Q: The target is a transcriptional coactivator p15 (PC4) C-terminal domain-containing protein from Burkholderiaceae, possibly just one domain of it: MTQASAQSVDDEIDRAGTMIGEIQKNSRERLRITVGQYKGHEYIGIRIWFVGEDGQYRPSRSGVTLKPTLLPQLMQALDRAARAIDPHGAN

The starting binder is a nanobody, numbered sequentially along its chain: QVQLQESGGGLVQPGGSLRLSCSASGSTSNINLMGWYRQALGKQRELVANISSGGIPNYIDSVKGRFTISRDNAKNMVYLQMNSLKPEDTAVYFCNALEITLTEEPRIRLYWGQGTQVTVSS

Computed backbone of the complex, before any changes:
């Protein structure tokens, strides 16, 4: 698979998925969490979307596609990061 | 298999309130996320709110502070309380359920209701 083909596949996966969550990163960018299927394989997408001058959001090249089996490991890693930032959980 | 049935839509004046209900039936033990999407005429279906099996809600910005999602796992129900309704909230509202199985053969399945119309008009 060429570099262009890999990016095309990632773009198709993101557009085919169903958004289940979104975090505002800044005034022009949002981080979207999607779920979907591509060629019979389930995935979880995490990708930055940006707003153009027409007010519509489009997917960027910044993102990852994960197999669902990696989700528990990602959640553990994120929990470790959160504890490092706020070790007492008060914030 | 999971089947979803919405109710509670209707016609209401701006500033009014509606409460949407969604019942889930079938094999519901692995439903990890339930929520509401809406589709206005001529627009794409968009997320409104969802809620995890643990009760953690998430909302899009345009409905924060006005809409409240809640879930009764014992009754397999999810609710959307919509307050301070605006004409921009006019849409067909669809219940959605996400089944994720994280065993050795992980599966993701999405289930959709048939939709209930919400119209906010003076």
């Amino acid at each position: 698979m060429t570099q262009a083909s890999a990016q095309s596949v990632d773009d198709e996966i993101d557009r085919a998925g169903t958004m289940i969550g979104e975090i505002q990163k800044n005034s022009r960018e949002r981080l979207r969490i999607t779920v979907g299927q591509y060629k019979g394989h389930e995935y979880i997408g995490i990708r930055i979307w940006f707003v153009g001058e027409d007010g519509q959001y489009r997917p960027s090249r910044s993102g990852v596609t994960l197999k669902p089996t990696l989700l528990p490991q990602l959640m553990q890693a994120l929990d470790r990061a959160a504890r490092a930032i706020d070790p007492h959980g008060a914030n | 298999q999971v089947q979803l049935q919405e109710s509670g839509g209707g016609l209401v004046q701006p500033g009014g309130s509606l409460r949407l209900s969604c019942s889930a039936s079938g094999s519901t033990s692995n439903i990890n996320l339930m929520g509401w999407y809406r589709q206005a005429l001529g627009k794409q279906r968009e997320l409104v709110a969802n809620i995890s099996s643990g009760g953690i809600p998430n909302y899009i910005d345009s409905v924060k502070g006005r809409f409240t999602i809640s879930r009764d796992n014992a009754k397999n129900m999810v609710y959307l309380q919509m307050n301070s309704l605006k004409p921009e909230d006019t849409a067909v509202y669809f219940c959605n359920a996400l089944e994720i199985t994280l065993t050795e053969e992980p599966r993701i399945r999405l289930y959709w209701g048939q939709g209930t119309q919400v119209t906010v008009s003076s």

Where do they meet?

A: On the target's strands and an adjoining helical patch. The binder's L33, Y37, L47, N50, L110 and W112 cover target T18 to I20. In CDR3, I108 sits against target V35, E42, I44 and P68, while L102 and P106 reach target P72 and T69. Binder R107 and R109 form salt bridges with target E42, and binder D61 with target R30. All structures and changes in binding here come from prediction, not measurement.

Q: What do N50->T and N58->G do in the binder's CDR2?

A: They are predicted to destabilize the complex greatly. N50 hydrogen-bonds to the backbone of target I20, and N58 grazes target I20 to E22. Shorter residues may fail to reach, but this design has no reliable placement to check.

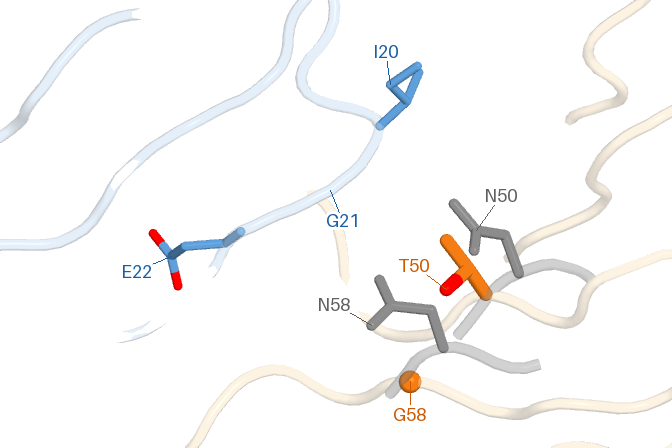
N50->T and N58->G near target I20, G21 and E22, with old side chains gray, new ones orange and target residues blue. Each close-up shows one of several predicted models, with close polar atoms joined by dashes; the text goes by what most predictions agree on, which may be fewer bonds.

Q: What about L33->V in CDR1, with L98->V, L102->N and R109->Q in CDR3?

A: The modelled interface deteriorates sharply, leaving the new contacts uncertain. The substitutions shorten two leucines near target I20, put a polar group by target P72 and remove a charge facing target E42. Any of these could contribute.

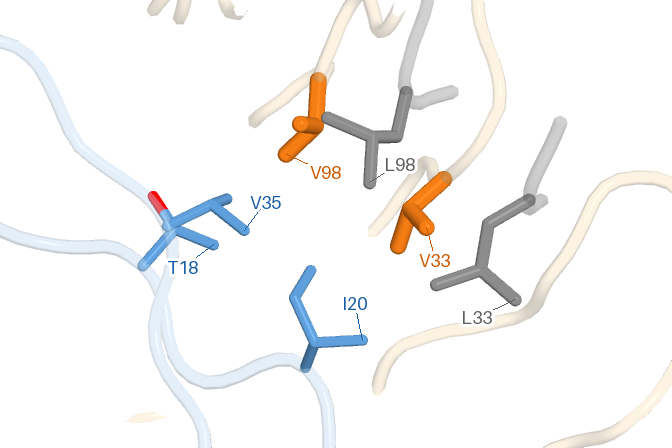
L98->V and L33->V beside target T18, I20 and V35.

Q: And R107->L with I108->D?

A: That pair is predicted to be severely damaging. No dependable pose emerges, but aspartate would bring a negative charge into I108's largely hydrophobic site, next to target E42, just as R107's positive charge disappears.

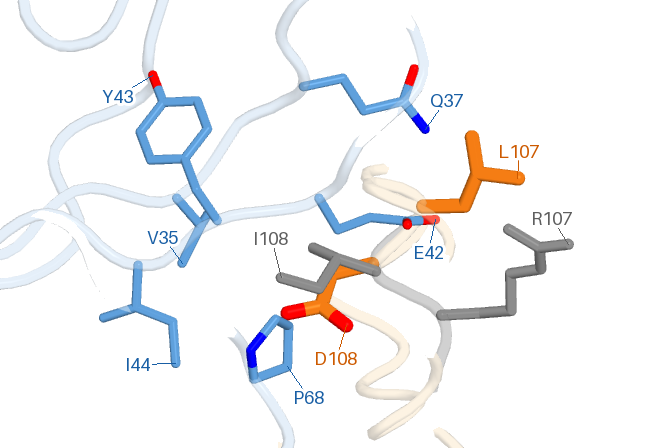
I108->D and R107->L, overlaid on the earlier pose, with target V35, E42, I44 and P68.

Q: Suppose those positions take R107->E and I108->V?

A: This design is predicted to diminish binding. E107 only brushes target E42, and the like charges may repel. V108 still rests on target V35 and P68, and its backbone hydrogen-bonds to target E42, but the shorter side chain loses target I44.

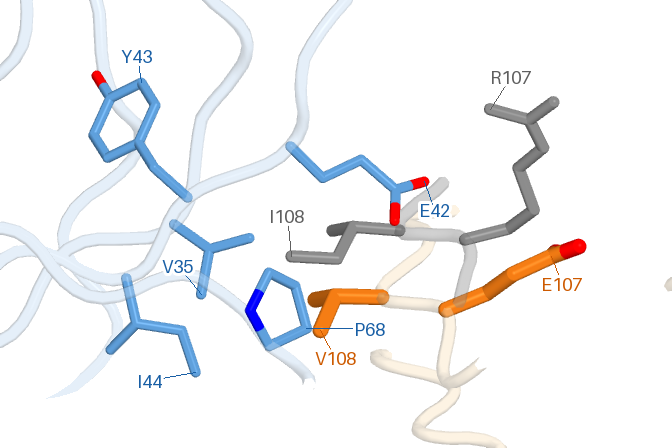
I108->V and R107->E among target V35, E42, I44 and P68.

Q: How do L33->Y and I108->R fare?

A: They are predicted to destabilize the complex severely, and the binder's position becomes unclear. Tyrosine may crowd target I20, while a long, charged arginine probably suits target V35 and I44 poorly.

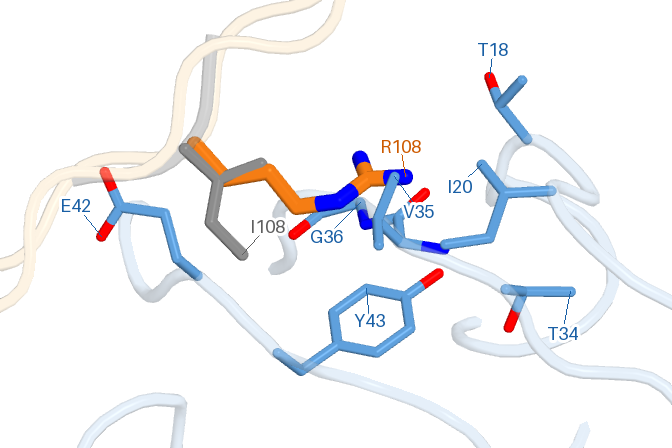
I108->R, superimposed on the earlier pose, near target I20, V35 and E42.

Q: What happens with N50->W, I108->N, R109->N and L110->Y?

A: The modelled interface deteriorates drastically. With no trustworthy arrangement to inspect, I can only suspect the polar residue at 108, the lost charge at 109, or large rings where N50 meets target I20 and L110 meets target T18 and V35.

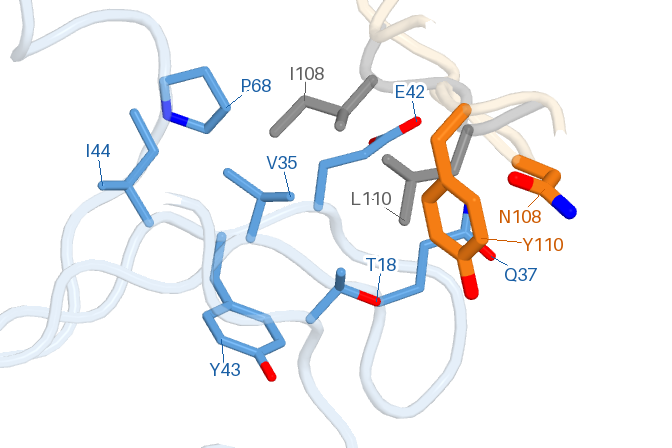
I108->N and L110->Y, laid onto the earlier pose, with target T18, V35, E42 and I44.

Q: L33->F and L110->I keep both positions hydrophobic. What follows?

A: They are predicted to diminish binding greatly, and the new contacts are unresolved. The original leucines lie against target I20, T18 and V35. Shape may matter as well as hydrophobicity, since phenylalanine is larger and isoleucine branches closer to the backbone.

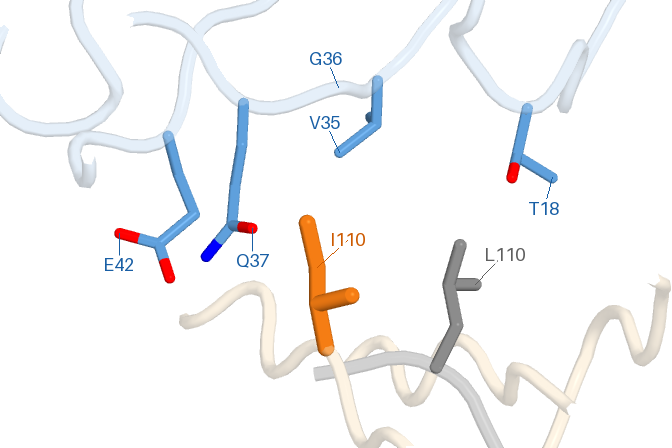
L110->I beside target T18 and V35.

Q: What of I108->D with L110->P?

A: This is predicted to be highly damaging, with no settled binding mode. Both original residues press on target V35. Aspartate is costly to bury, and proline restricts the backbone, so either could disrupt that packing.

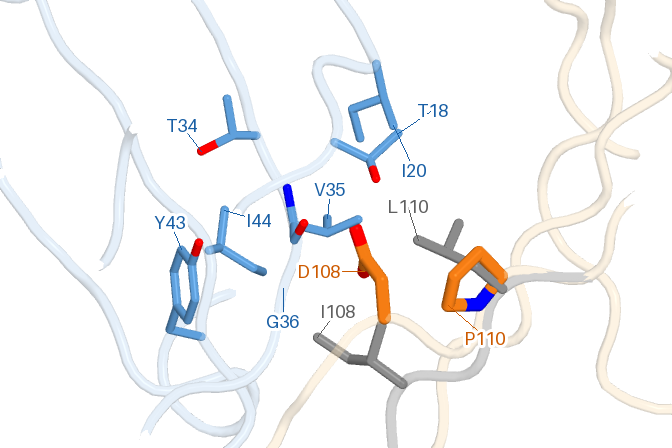
I108->D and L110->P, overlaid on the earlier pose, near target T18, V35 and I44.

Q: And N58->I, L102->N, P106->L and R109->P?

A: Together they are predicted to destabilize the complex. The resulting geometry is uncertain. Asparagine may cover target P72 less well than leucine, and removing the proline beside target T69 while adding one at 109 could reshape CDR3.

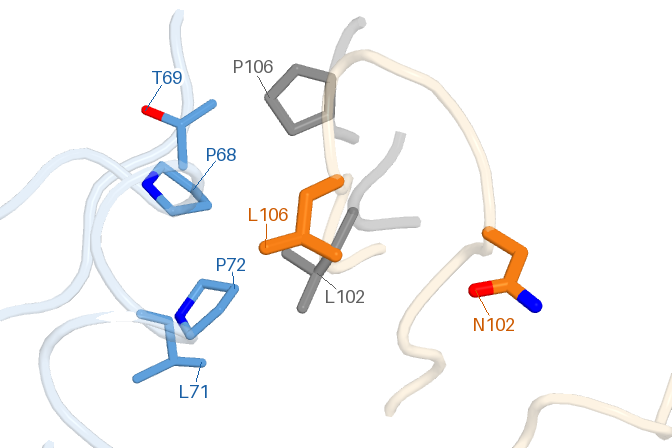
P106->L and L102->N by target P68, T69, L71 and P72.

Q: What does N50->T do alongside L102->Y?

A: The modelled interface deteriorates. Y102 keeps target P72 and adds target L71, but T50 merely skims target I20, without the backbone hydrogen bond. That loss may outweigh the extra packing, although neither substitution is seen alone.

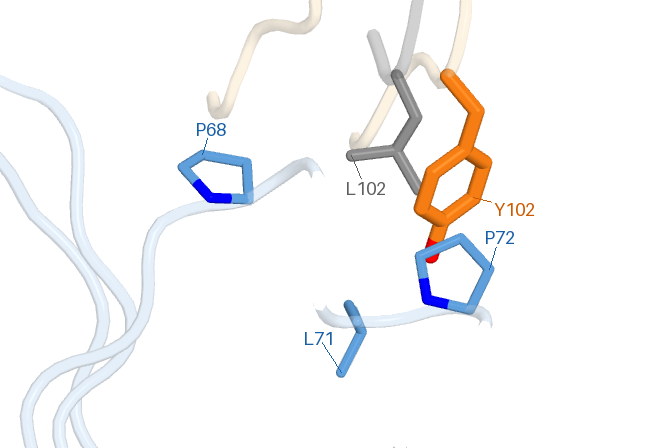
L102->Y with target P68, L71 and P72.

Q: How about N58->D, R107->T, I108->V and L110->I?

A: They are predicted to diminish binding steeply, and the binder cannot be placed with confidence. Both side chains packed against target V35 change shape, a positive charge leaves target E42, and D58 might repel target E22.

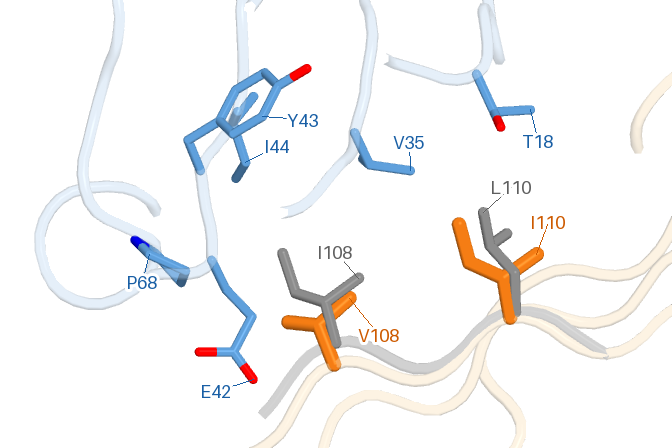
I108->V and L110->I, set on the earlier pose, with target T18, V35, I44 and P68.

Q: What comes of S53->K, G54->S and I56->T in CDR2, plus P106->G?

A: They are predicted to be tolerated, with essentially no change, so the starting design remains the running best. The CDR2 positions have no consistent target contact before or after. G106 only grazes target E42 and T69, suggesting that the proline's packing is dispensable here.

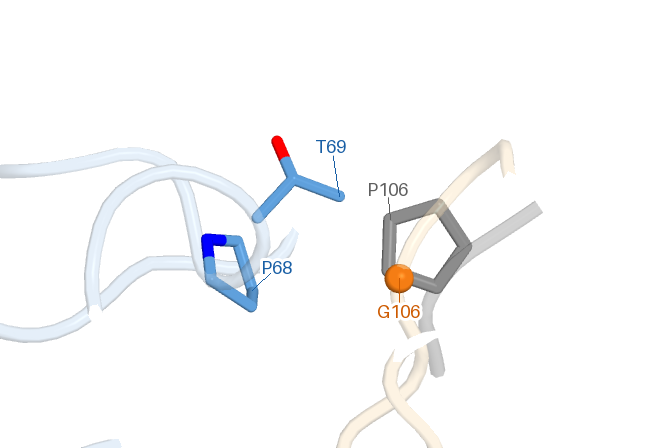
P106->G next to target P68 and T69.

Q: And L98->F, P106->R, R107->W and I108->V, all in CDR3?

A: The combination is predicted to be very damaging and yields no credible pose. Larger residues may crowd the approach to target I20, T69 and E42, while valine may underfill the site around target I44.

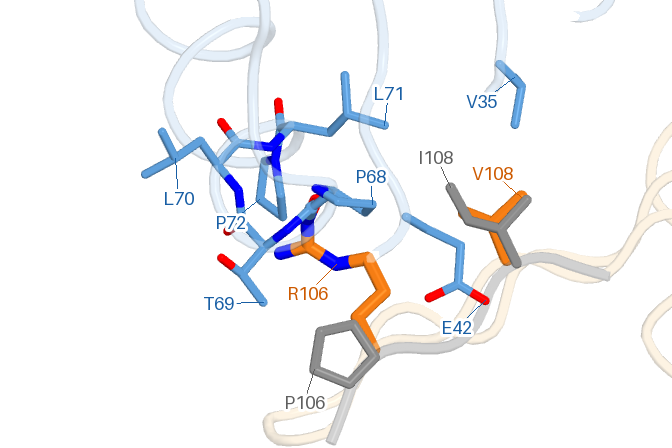
I108->V and P106->R near target V35, E42, P68 and T69.

Q: What about N58->F with R107->F?

A: This design is predicted to stabilize the complex and becomes the running best. Where N58 made only glancing contact, F58 lies on target G21 and E22, plausibly because glycine leaves room for a flat ring. F107 gives up the salt bridge and hardly meets target E42. The contacts point to F58 as the source of the gain, but the two substitutions are not separated, and both carry forward.

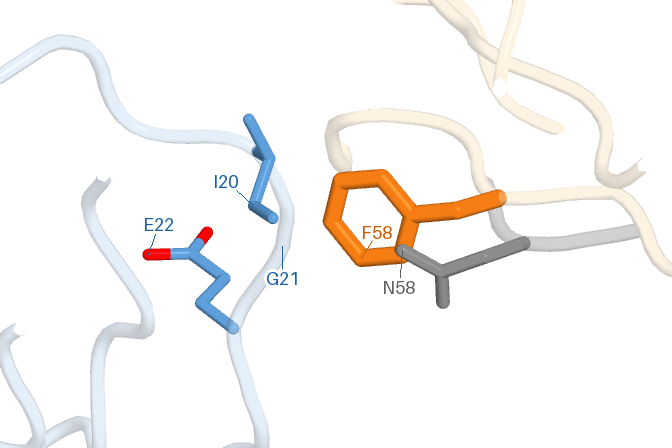
N58->F beside target I20, G21 and E22.

Q: From that design, what do L33->M and L110->R do?

A: The modelled interface deteriorates badly, with no clear placement. Arginine puts a charge where leucine covers target T18 and V35, and flexible methionine may fit target I20 less snugly.

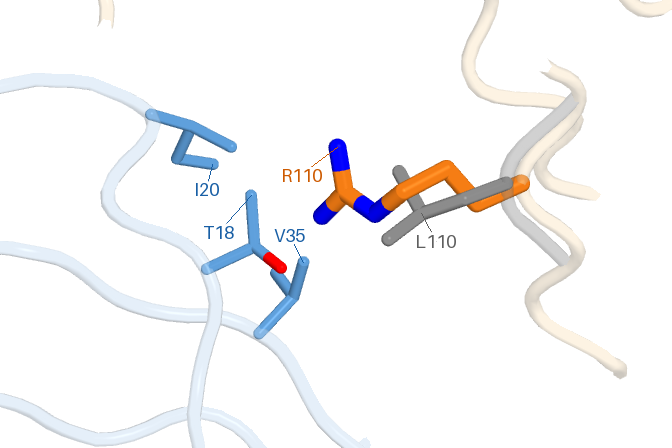
L110->R, superimposed on the earlier pose, with target T18, I20 and V35.

Q: And N50->F, F58->Y, F107->Y and L110->K?

A: These are predicted to destabilize the complex greatly. The new contacts are unknown, but phenylalanine cannot reproduce N50's side-chain hydrogen bond to target I20, and lysine probably suits target V35 poorly. The tyrosines cannot be judged separately.

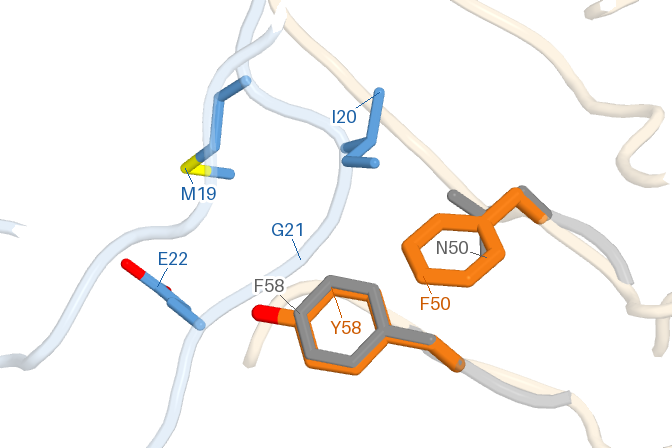
F58->Y and N50->F, laid onto the earlier pose, along target M19 to E22.

Q: How does N50->Y fare with F58->K?

A: The pair is predicted to diminish binding sharply, leaving the pose in doubt. Tyrosine may be too large for N50's place by the target backbone, and lysine lacks the flat face that covers target G21 and E22.

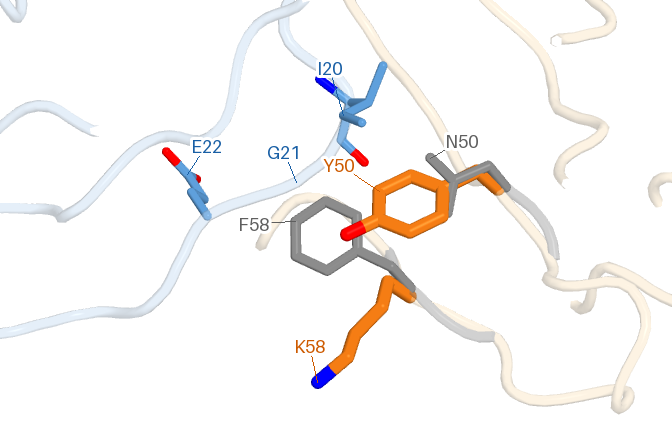
F58->K and N50->Y, overlaid on the earlier pose, by target I20, G21 and E22.

Q: What about N32->Y in CDR1, with I100->L, T101->S and T103->E in CDR3?

A: They are predicted to boost binding, giving a new running best. None of these positions had a steady target contact, and now only L100 brushes target L71, so direct contacts explain little. Elsewhere, binder L98 gains packing on target I20, L102 on target M75, and I108 trades target P68 for L71. The loop may be settling differently, though no single substitution can take the credit.

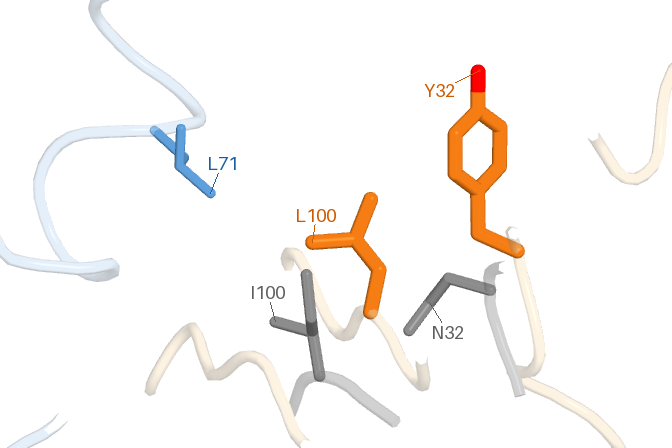
I100->L and N32->Y, shown with target L71.

Q: Which design is best overall?

A: The one carrying N32->Y, N58->F, I100->L, T101->S, T103->E and R107->F: QVQLQESGGGLVQPGGSLRLSCSASGSTSNIYLMGWYRQALGKQRELVANISSGGIPFYIDSVKGRFTISRDNAKNMVYLQMNSLKPEDTAVYFCNALELSLEEEPFIRLYWGQGTQVTVSS

It is predicted to bind far better than the start, with moderate confidence in the modelled interface.

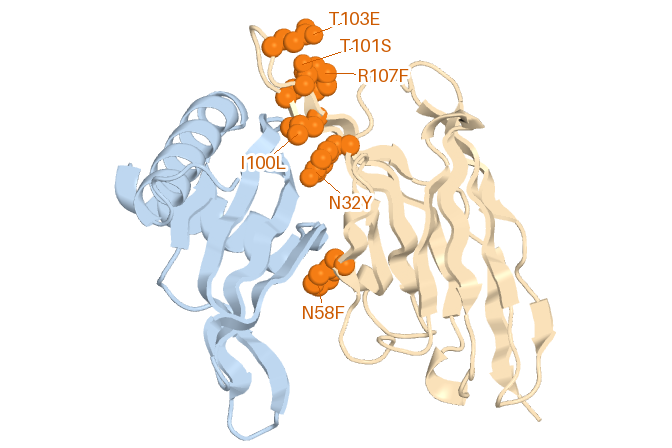
The whole final complex, with the target pale blue, the binder pale orange and side chains that differ from the start as orange spheres.

Q: So what does this target want from a binder?

A: The predictions favor close hydrophobic cover of the target's T18 to E22 strand, from binder L33, Y37, L47, L98 and W112, with a phenylalanine at 58. Binder Y37 and N50 add hydrogen bonds to that strand's backbone, and D61 pairs with target R30. In CDR3, they favor isoleucine at 108 against target V35, I44 and L71, leucine at 110 against target T18 and V35, and leucine at 102 against target P72 and M75.

The salt bridges to target E42 appear dispensable, as the best design has neither, and binder positions 53, 54, 56 and 106 seem to allow variation. The predictions argue against charged or polar residues at 108 and 110 and bulky rings at 50. Every design altering binder L33, N50, I108 or L110 fares worse, even with conservative replacements, so those residues look best kept, although each was only ever changed alongside other positions.